The target is a metal-binding protein with the sequence: MSKLPHIKKPCRDCPFRKDTLKGWLGEERMTEILAADSFVCHKKTYMQCAGHMLINDAANGFVRLAGRLGIELDLSGKEHVFESRDACIAHHKH

The starting nanobody, numbered sequentially rather than by an antibody scheme, is: QVQLVESGGGVVQPGRSLRLSCAASGFTFSNYQVGWYRQAPGKQRELVARISSSGSTTNYADSVKGRFTISRDNSKNTMYLQMNSLKPEDTAVYYCAADGEYRNGMWYFYWGQGTQVTVSS

This is the structural model for those sequences.
């Protein structure tokens, strides 16, 4: 059984969490981040971010790769992440 | 290796000015968006100002517009916050922070340690 290099739940400083700092990264920056095919953990380099995978789901290339390979990502903590990309961007705007 | 070091905080009377500096090292500063954030006792940390990597775009919290000015000097790896017409409600620990691409598309975010600003009579 293969494993992929990823975090399984959003870290405490994850920019995709609903409790993150309002106005943190700005609209333009957050739009760029959410549009990226994948996103590494900003604290544990080489590990894929759970928050990005949870908010983007099949739009995340790492999620699609896991599906093609039959690998279970075993993600948790979706309740802590914004339910939509637009809500996340709006939170970082201001 | 990565460091963001704030300076310039202090105790001042209302109506006075302070200039904060944030010295950066251990990364390519000119590739990073940087900003000032503050946290008052018992409150959540909030955005004060952000400035793009080139310095061409700035954003300010409504509460500081017209009074505070963010700037950067990429040749000195330093960001500044000029704070004019200070009010007691500006009392907080001020943090600098940077976000940007590290290399090969990796994205990083760093916090400084903070500097205290106290505005009181």
């Amino acid at each position: 059984m293969s494993k992929l290099p990823h975090i399984k739940k959003p870290c405490r400083d994850c920019p995709f969490r609903k409790d993150t700092l309002k106005g943190w990264l700005g609209e333009e920056r957050m739009t760029e981040i959410l549009a990226a095919d994948s996103f590494v953990c900003h604290k544990k380099t080489y590990m894929q971010c759970a928050g990005h995978m949870l908010i983007n789901d099949a739009a995340n290339g790492f999620v699609r790769l896991a599906g093609r390979l039959g690998i279970e990502l075993d993600l948790s903590g979706k309740e802590h992440v914004f339910e939509s990309r637009d809500a996340c961007i709006a939170h970082h705007k201001h | 290796q990565v460091q963001l070091v704030e300076s310039g905080g202090g105790v001042v009377q209302p109506g006075r000015s302070l200039r904060l500096s944030c010295a950066a090292s251990g990364f390519t500063f000119s590739n990073y968006q940087v900003g000032w954030y503050r946290q008052a006792p018992g409150k959540q940390r909030e955005l004060v100002a952000r400035i793009s990597s080139s310095g061409s775009t700035t954003n300010y919290a409504d509460s500081v517009k017209g009074r505070f000015t963010i700037s950067r000097d990429n040749s000195k790896n330093t960001m500044y916050l000029q704070m004019n017409s200070l009010k007691p409600e500006d009392t907080a620990v001020y943090y600098c922070a940077a976000d940007g691409e590290y290399r090969n598309g990796m994205w990083y975010f760093y916090w400084g340690q903070g500097t205290q600003v106290t505005v009181s009579s």

All structures and binding effects described here are computed predictions, not experimental measurements.

## Mutant 1: p.Arg50Lys

In CDR2 of the binder, p.Arg50Lys is predicted to diminish binding sharply. Arg50 hydrogen-bonds to the backbone of target Gly23 and rests against target Leu25, whereas the lysine mutant cannot be placed reliably on the target. Lysine keeps the positive charge, so the reach and hydrogen-bonding geometry of arginine's guanidinium group probably matter. The starting design is retained.

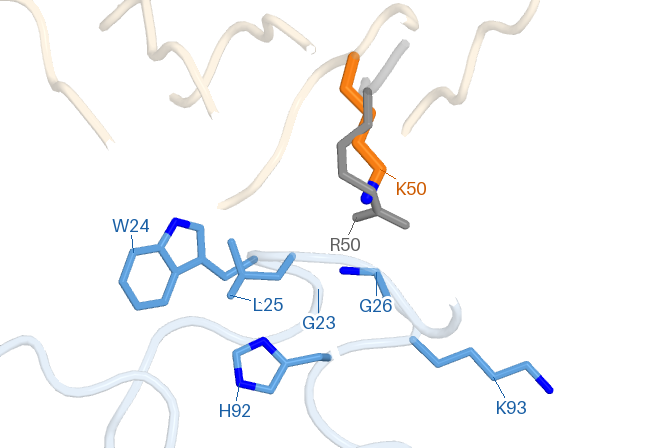
The p.Arg50Lys site, with the old side chain in gray, the new one in orange, and target residues including Gly23, Leu25 and Lys93 in blue. Each close-up shows one of several predicted models, with close polar atoms joined by dashes; only those that persist from model to model count as bonds in the text.

## Mutant 2: p.Gly105His

Predicted binding is improved by p.Gly105His in CDR3. Glycine makes no consistent contact, but His105 forms a backbone-to-backbone hydrogen bond with target Val40. Elsewhere, binder Met106 gains contact with target Thr45, while binder Asp99 loses its packing against target Arg29. Since the new bond uses main-chain atoms, histidine may help by restricting a flexible loop to a suitable shape. This mutant becomes the best design so far.

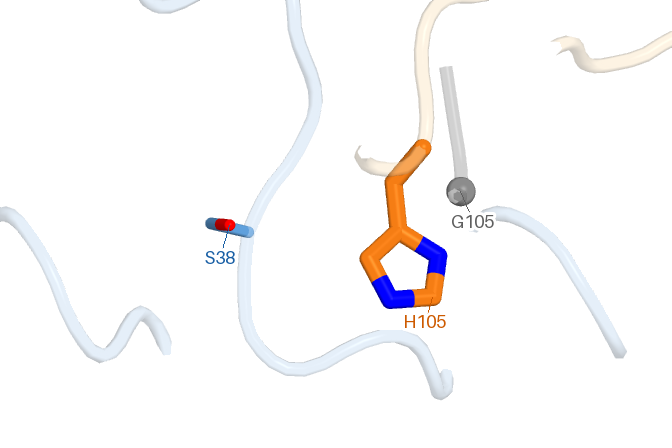
The p.Gly105His site beside target Ser38.

## Mutant 3: p.Trp107Tyr

Adding p.Trp107Tyr in CDR3 is predicted to boost binding. Tryptophan lies against target Pro15, Trp24, Leu25 and Phe39; tyrosine keeps Phe39 and meets the target's helical Arg29 and Ile33. Binder Asp99 gains a backbone hydrogen bond to target Arg29, although binder Glu101 now approaches the like-charged target Glu32. Closer engagement of the helix may outweigh that repulsion. Tyr107 is carried forward with His105.

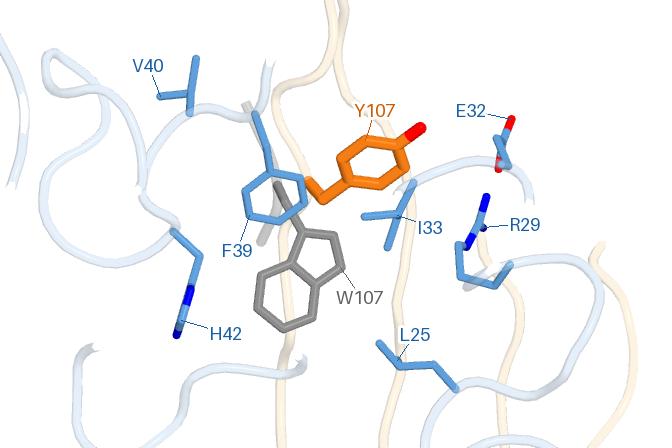
The p.Trp107Tyr site among target residues including Leu25, Arg29, Ile33 and Phe39.

## Mutant 4: p.Glu101Trp

With p.Glu101Trp in CDR3, predicted binding is reduced. Tryptophan replaces the repulsion from target Glu32 with a hydrogen bond and packs against target Glu32, Ile33, Ala36 and Phe39. Other CDR3 residues gain contacts too, while binder Arg50 loses a hydrogen bond it had been making to the backbone of target Lys93. That loss may contribute, but these mostly favorable changes do not readily explain the result. Glu101 stays.

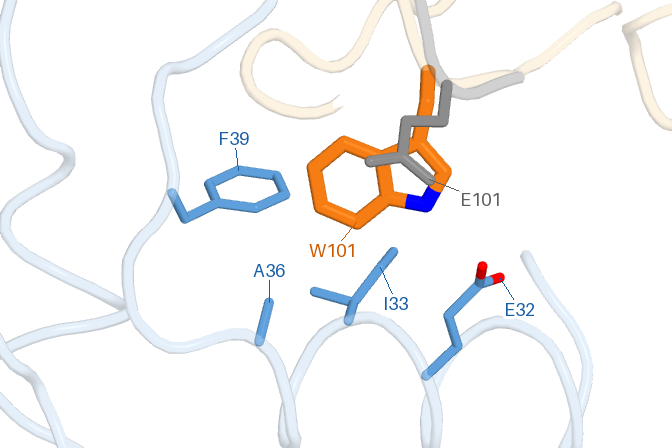
The p.Glu101Trp site with target Glu32, Ile33, Ala36 and Phe39.

## Mutant 5: p.Arg50Tyr + p.Asp99Tyr + p.Met106Phe

The combination p.Arg50Tyr + p.Asp99Tyr + p.Met106Phe, spanning CDR2 and CDR3, greatly reduces predicted binding and is set aside. It removes the arginine that bonds to the backbone of target Gly23 and Lys93, the aspartate that forms a salt bridge with target Arg29, and the methionine lying against target Val40 and Thr45. No dependable complex emerges. Losing polar anchors is a plausible cause, though the three effects cannot be separated.

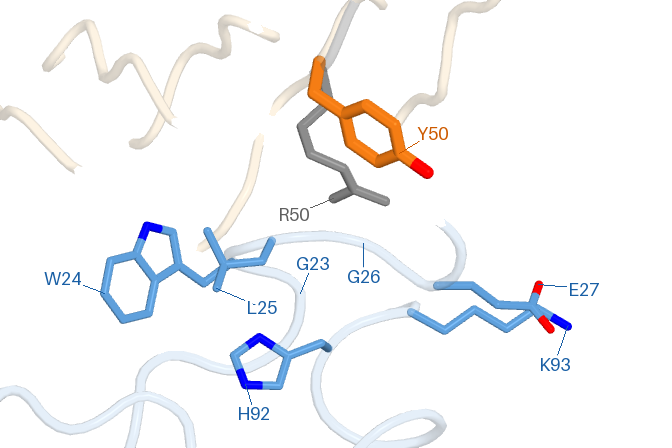
The p.Arg50Tyr site, with the mutant overlaid on the earlier design's pose, near target Gly23, Leu25 and Lys93.

## Mutant 6: p.Tyr107Phe

Removing a CDR3 hydroxyl through p.Tyr107Phe is predicted to diminish binding. Phenylalanine keeps tyrosine's contacts with target Arg29, Ile33 and Phe39 and adds target Glu32, so lost packing is no explanation. The hydroxyl may simply suit this partly charged surface better than a bare ring edge. The best design so far keeps Tyr107.

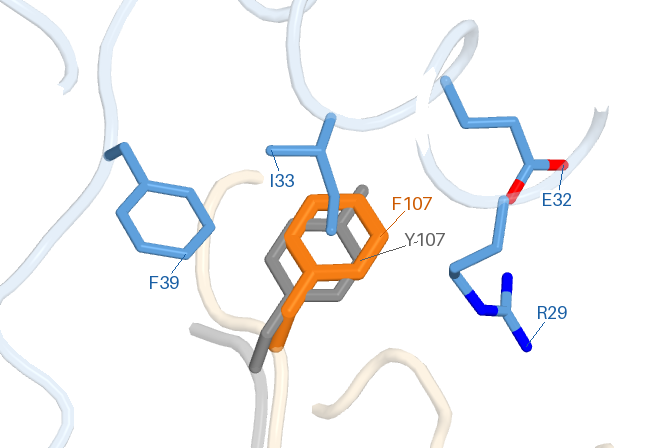
The p.Tyr107Phe site with target Arg29, Glu32, Ile33 and Phe39.

## Mutant 7: p.Gly100Gln

Predicted binding falls steeply with p.Gly100Gln in CDR3. Gly100 only grazes target Arg29, yet the glutamine mutant has no well-defined placement. Glycine fits tight spaces and adopts backbone angles that are unfavorable for other residues, and either property could be needed here. Gly100 is kept.

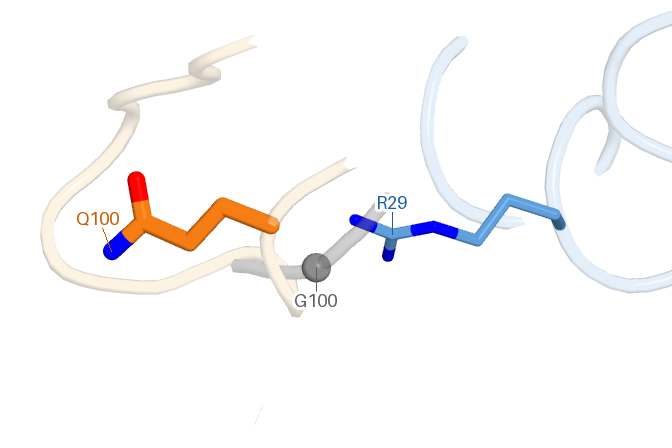
The p.Gly100Gln site next to target Arg29.

## Mutant 8: p.Phe109Leu

The CDR3 mutation p.Phe109Leu is predicted to diminish binding greatly. Leucine touches the same target residues as phenylalanine: Pro15, Trp24, Leu25, Phe39 and His42. Farther away, however, hydrogen bonds disappear between binder Arg50 and target Lys93 and between binder His105 and target Val40. A smaller, nonaromatic side chain may seat differently in this largely hydrophobic patch and disturb the wider interface. Phe109 remains.

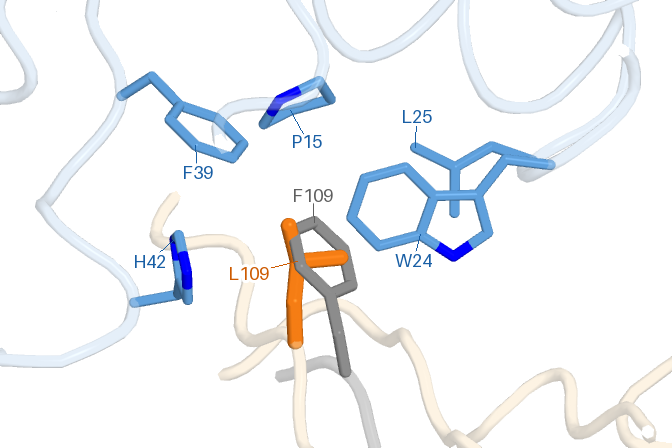
The p.Phe109Leu site amid target Pro15, Trp24, Leu25, Phe39 and His42.

## Mutant 9: p.Asp99Lys + p.Gly100Arg + p.Asn104Thr

Changing CDR3 by p.Asp99Lys + p.Gly100Arg + p.Asn104Thr leaves predicted binding much reduced. Binder Asp99 had paired with target Arg29, while Gly100 and Asn104 had only brushed target Arg29 and Val40, respectively. The mutant's binding mode is uncertain. Replacing a salt bridge with two positive charges near an arginine is likely unfavorable, but no single mutation can be blamed, and none is kept.

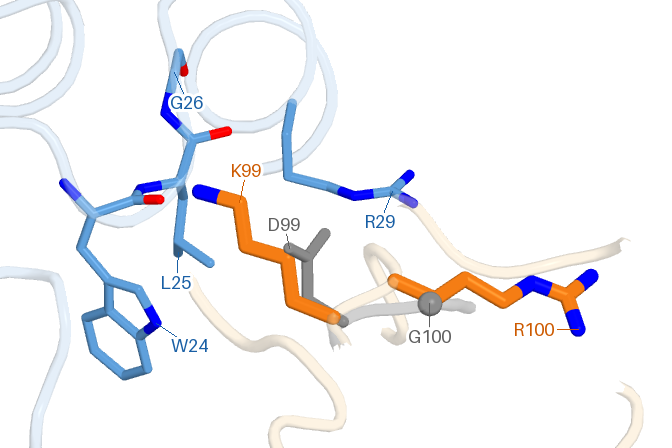
The p.Asp99Lys and p.Gly100Arg sites, overlaid on the earlier design's pose, with target Trp24, Leu25, Gly26 and Arg29.

## Mutant 10: p.Gly100Met

A large reduction in predicted binding follows p.Gly100Met. Glycine's slight contact with target Arg29 gives way to a complex too uncertain to interpret. Both polar glutamine and nonpolar methionine fare badly, suggesting a constraint of space or loop shape rather than polarity. Glycine again stays.

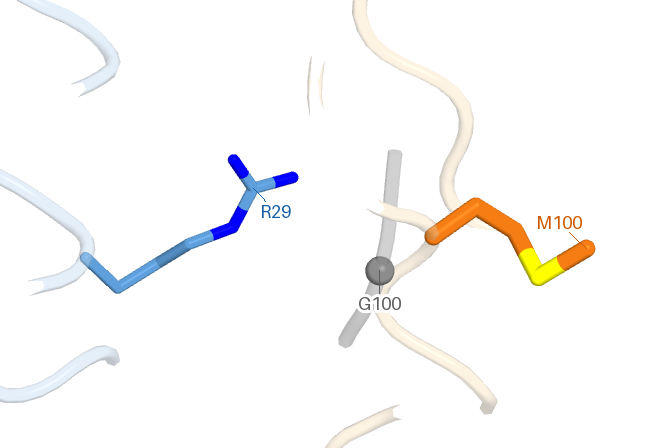
The p.Gly100Met site beside target Arg29.

## Mutant 11: p.Asn104Val

In CDR3, p.Asn104Val is predicted to diminish binding severely and is not adopted. Asn104 makes only marginal contact with target Val40, and the valine mutant cannot be positioned with confidence, so direct contacts explain little. Asparagine often supports turns that β-branched valine accommodates poorly, and it may do so here.

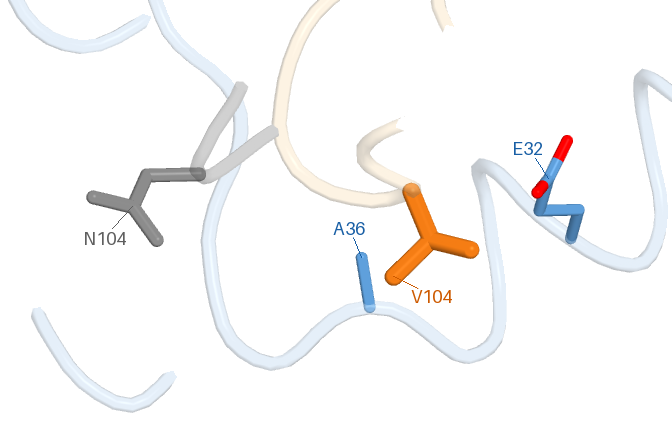
The p.Asn104Val site, overlaid on the earlier design's pose, with target Glu32 and Ala36.

## Mutant 12: p.Phe109Ile

Predicted binding is strongly reduced by p.Phe109Ile. The phenyl ring had fitted among target Pro15, Trp24, Leu25, Phe39 and His42, whereas isoleucine yields no credible arrangement. Together with the leucine result, this suggests that hydrophobicity alone is insufficient and that the patch favors a flat ring. Phenylalanine is retained.

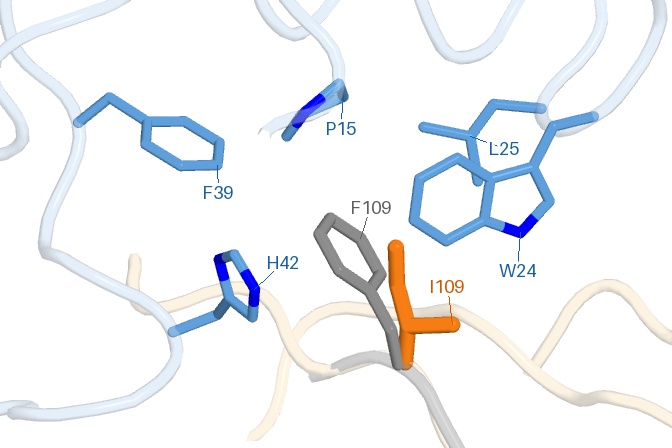
The p.Phe109Ile site, overlaid on the earlier design's pose, among target residues including Trp24, Phe39 and His42.

## Mutant 13: p.Phe109Ser

The mutation p.Phe109Ser causes a steep drop in predicted binding. Small, polar serine offers little to replace the ring's packing around target Trp24, Leu25 and Phe39, and probably leaves that surface poorly covered, although its own contacts cannot be assigned reliably. The best design so far is unchanged.

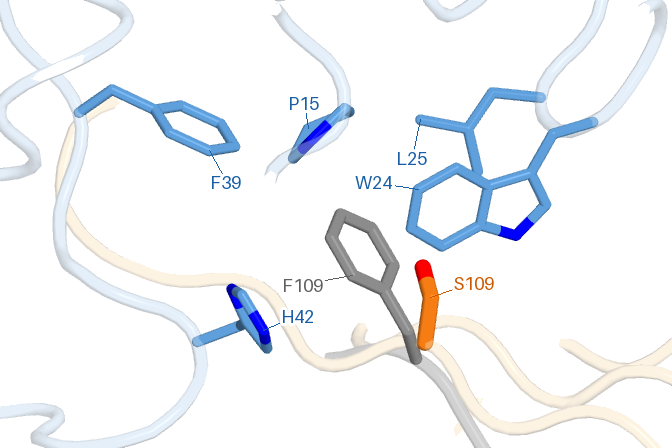
The p.Phe109Ser site with target Pro15, Trp24, Leu25, Phe39 and His42.

## Mutant 14: p.Arg50Lys + p.Tyr107Ala + p.Tyr108Met

Together, p.Arg50Lys + p.Tyr107Ala + p.Tyr108Met are predicted to diminish binding greatly. The binder gives up the guanidinium that bonds to target Gly23 and Lys93, the ring that meets target Arg29, Ile33 and Phe39, and a second ring that skims target Thr45. No trustworthy placement results. Lys50 was already damaging alone in the starting design and may suffice to explain this outcome. All three mutations are discarded.

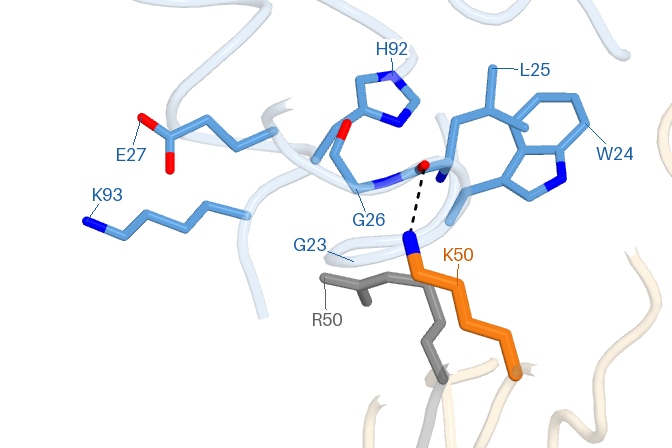
The p.Arg50Lys site near target residues including Gly23, Leu25, Gly26 and Lys93.

## Mutant 15: p.Phe109Tyr

Adding a hydroxyl through p.Phe109Tyr sharply reduces predicted binding. Tyrosine keeps contact with target Pro15, Trp24 and His42 and hydrogen-bonds to the last, but loses target Leu25 and Phe39. The backbone bond between binder His105 and target Val40 also disappears. Accommodating the hydroxyl may draw the ring away from its hydrophobic partners, at a cost the new bond cannot repay. Phe109 stays.

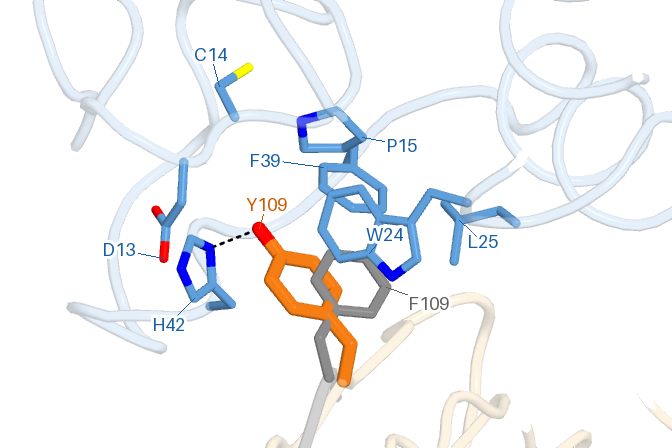
The p.Phe109Tyr site with target residues including Pro15, Trp24, Leu25, Phe39 and His42.

## Mutant 16: p.Gln33Ile

For p.Gln33Ile in CDR1, predicted binding is far weaker. Gln33 hydrogen-bonds to the backbone of target Leu25, which an isoleucine side chain cannot do, and the mutant's position on the target is unresolved. The amide thus appears to be another anchor on this target loop, and it is retained.

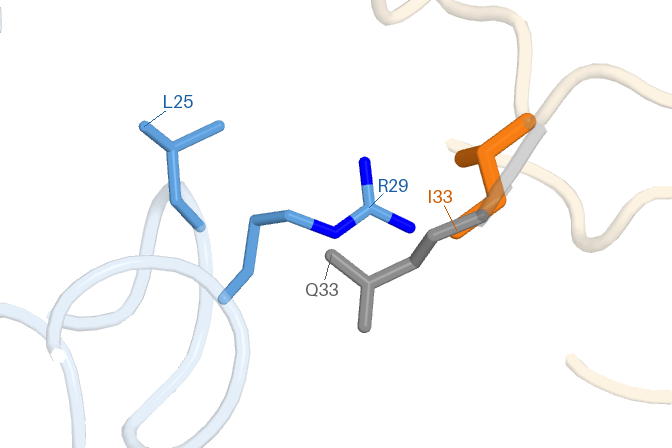
The p.Gln33Ile site with target Leu25 and Arg29.

## Mutant 17: p.Glu101Trp + p.Met106Tyr + p.Tyr107Trp

The CDR3 combination p.Glu101Trp + p.Met106Tyr + p.Tyr107Trp is predicted to boost binding and is adopted. Trp101 removes the like-charge pairing with target Glu32 and covers target Arg29, Glu32, Ile33, Ala36 and Phe39. Tyr106 keeps methionine's contact with target Val40 but not Thr45. Trp107 leaves target Arg29, retains Ile33 and Phe39, and reaches target Pro15, Trp24, Leu25 and His42. Meanwhile, binder Phe109 relinquishes target Pro15 and His42, binder Trp111 loses target Trp24, and binder Asp99 regains packing against target Arg29.

Trp101 alone was unfavorable, and Trp107 had earlier ranked below tyrosine, so context appears decisive. Perhaps Trp101 takes over the helix while Trp107 fills the neighboring hydrophobic patch, but the contribution of each mutation, including Tyr106, is not isolated.

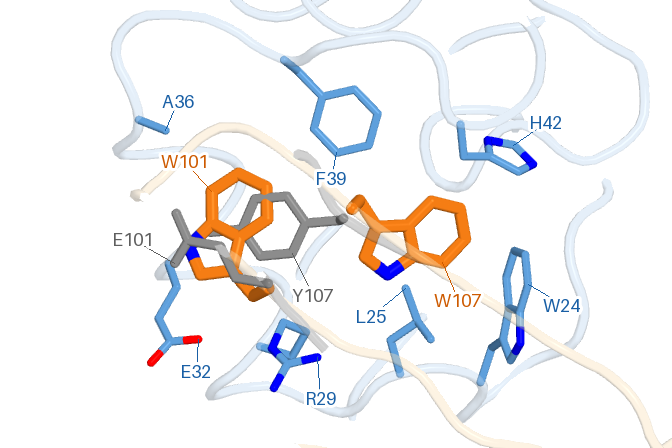
The p.Tyr107Trp and p.Glu101Trp sites with target residues including Trp24, Arg29, Glu32 and Phe39.

## What the predictions favor

Mutant 17 is the best design overall and differs from the start by p.Glu101Trp + p.Gly105His + p.Met106Tyr, with position 107 back at tryptophan. Its predicted binding is greatly improved over the start, and its interface is modelled with moderate confidence.

Its sequence is: QVQLVESGGGVVQPGRSLRLSCAASGFTFSNYQVGWYRQAPGKQRELVARISSSGSTTNYADSVKGRFTISRDNSKNTMYLQMNSLKPEDTAVYYCAADGWYRNHYWYFYWGQGTQVTVSS

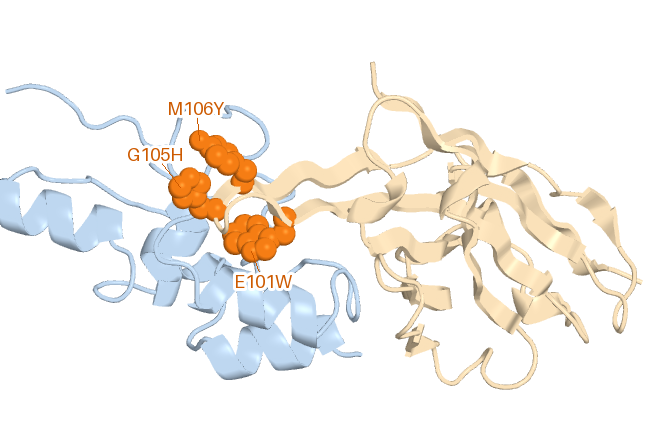
The whole final complex, with the target in pale blue, the binder in pale orange, and side chains that differ from the start as orange spheres.

The predictions favor a binder that grips the target loop from Leu21 to Gly26 through its backbone. Binder Gln33 bonds to target Leu25, and binder Arg50 bridges target Gly23 and Lys93. Framework Tyr37 bonds to target Trp24, with binder Arg45, Leu47 and Trp111 packing along the same loop, although these framework positions were not varied.

In CDR3, the favored pattern is an acidic Asp99 opposite target Arg29, a backbone bond from His105 to target Val40, and aromatic residues over the hydrophobic surface. Binder Trp101, Tyr106 and Trp107 are favored as a set, spanning the target helix, Val40 and the patch around Phe39, while binder Phe109 supplies a plain phenyl ring against target Trp24 and Leu25.

The predictions argue against lysine at binder position 50, isoleucine at 33, and aliphatic or hydroxyl-bearing replacements at 109. They also favor keeping Gly100 and Asn104, which scarcely contact the target but may give CDR3 the shape its other contacts require.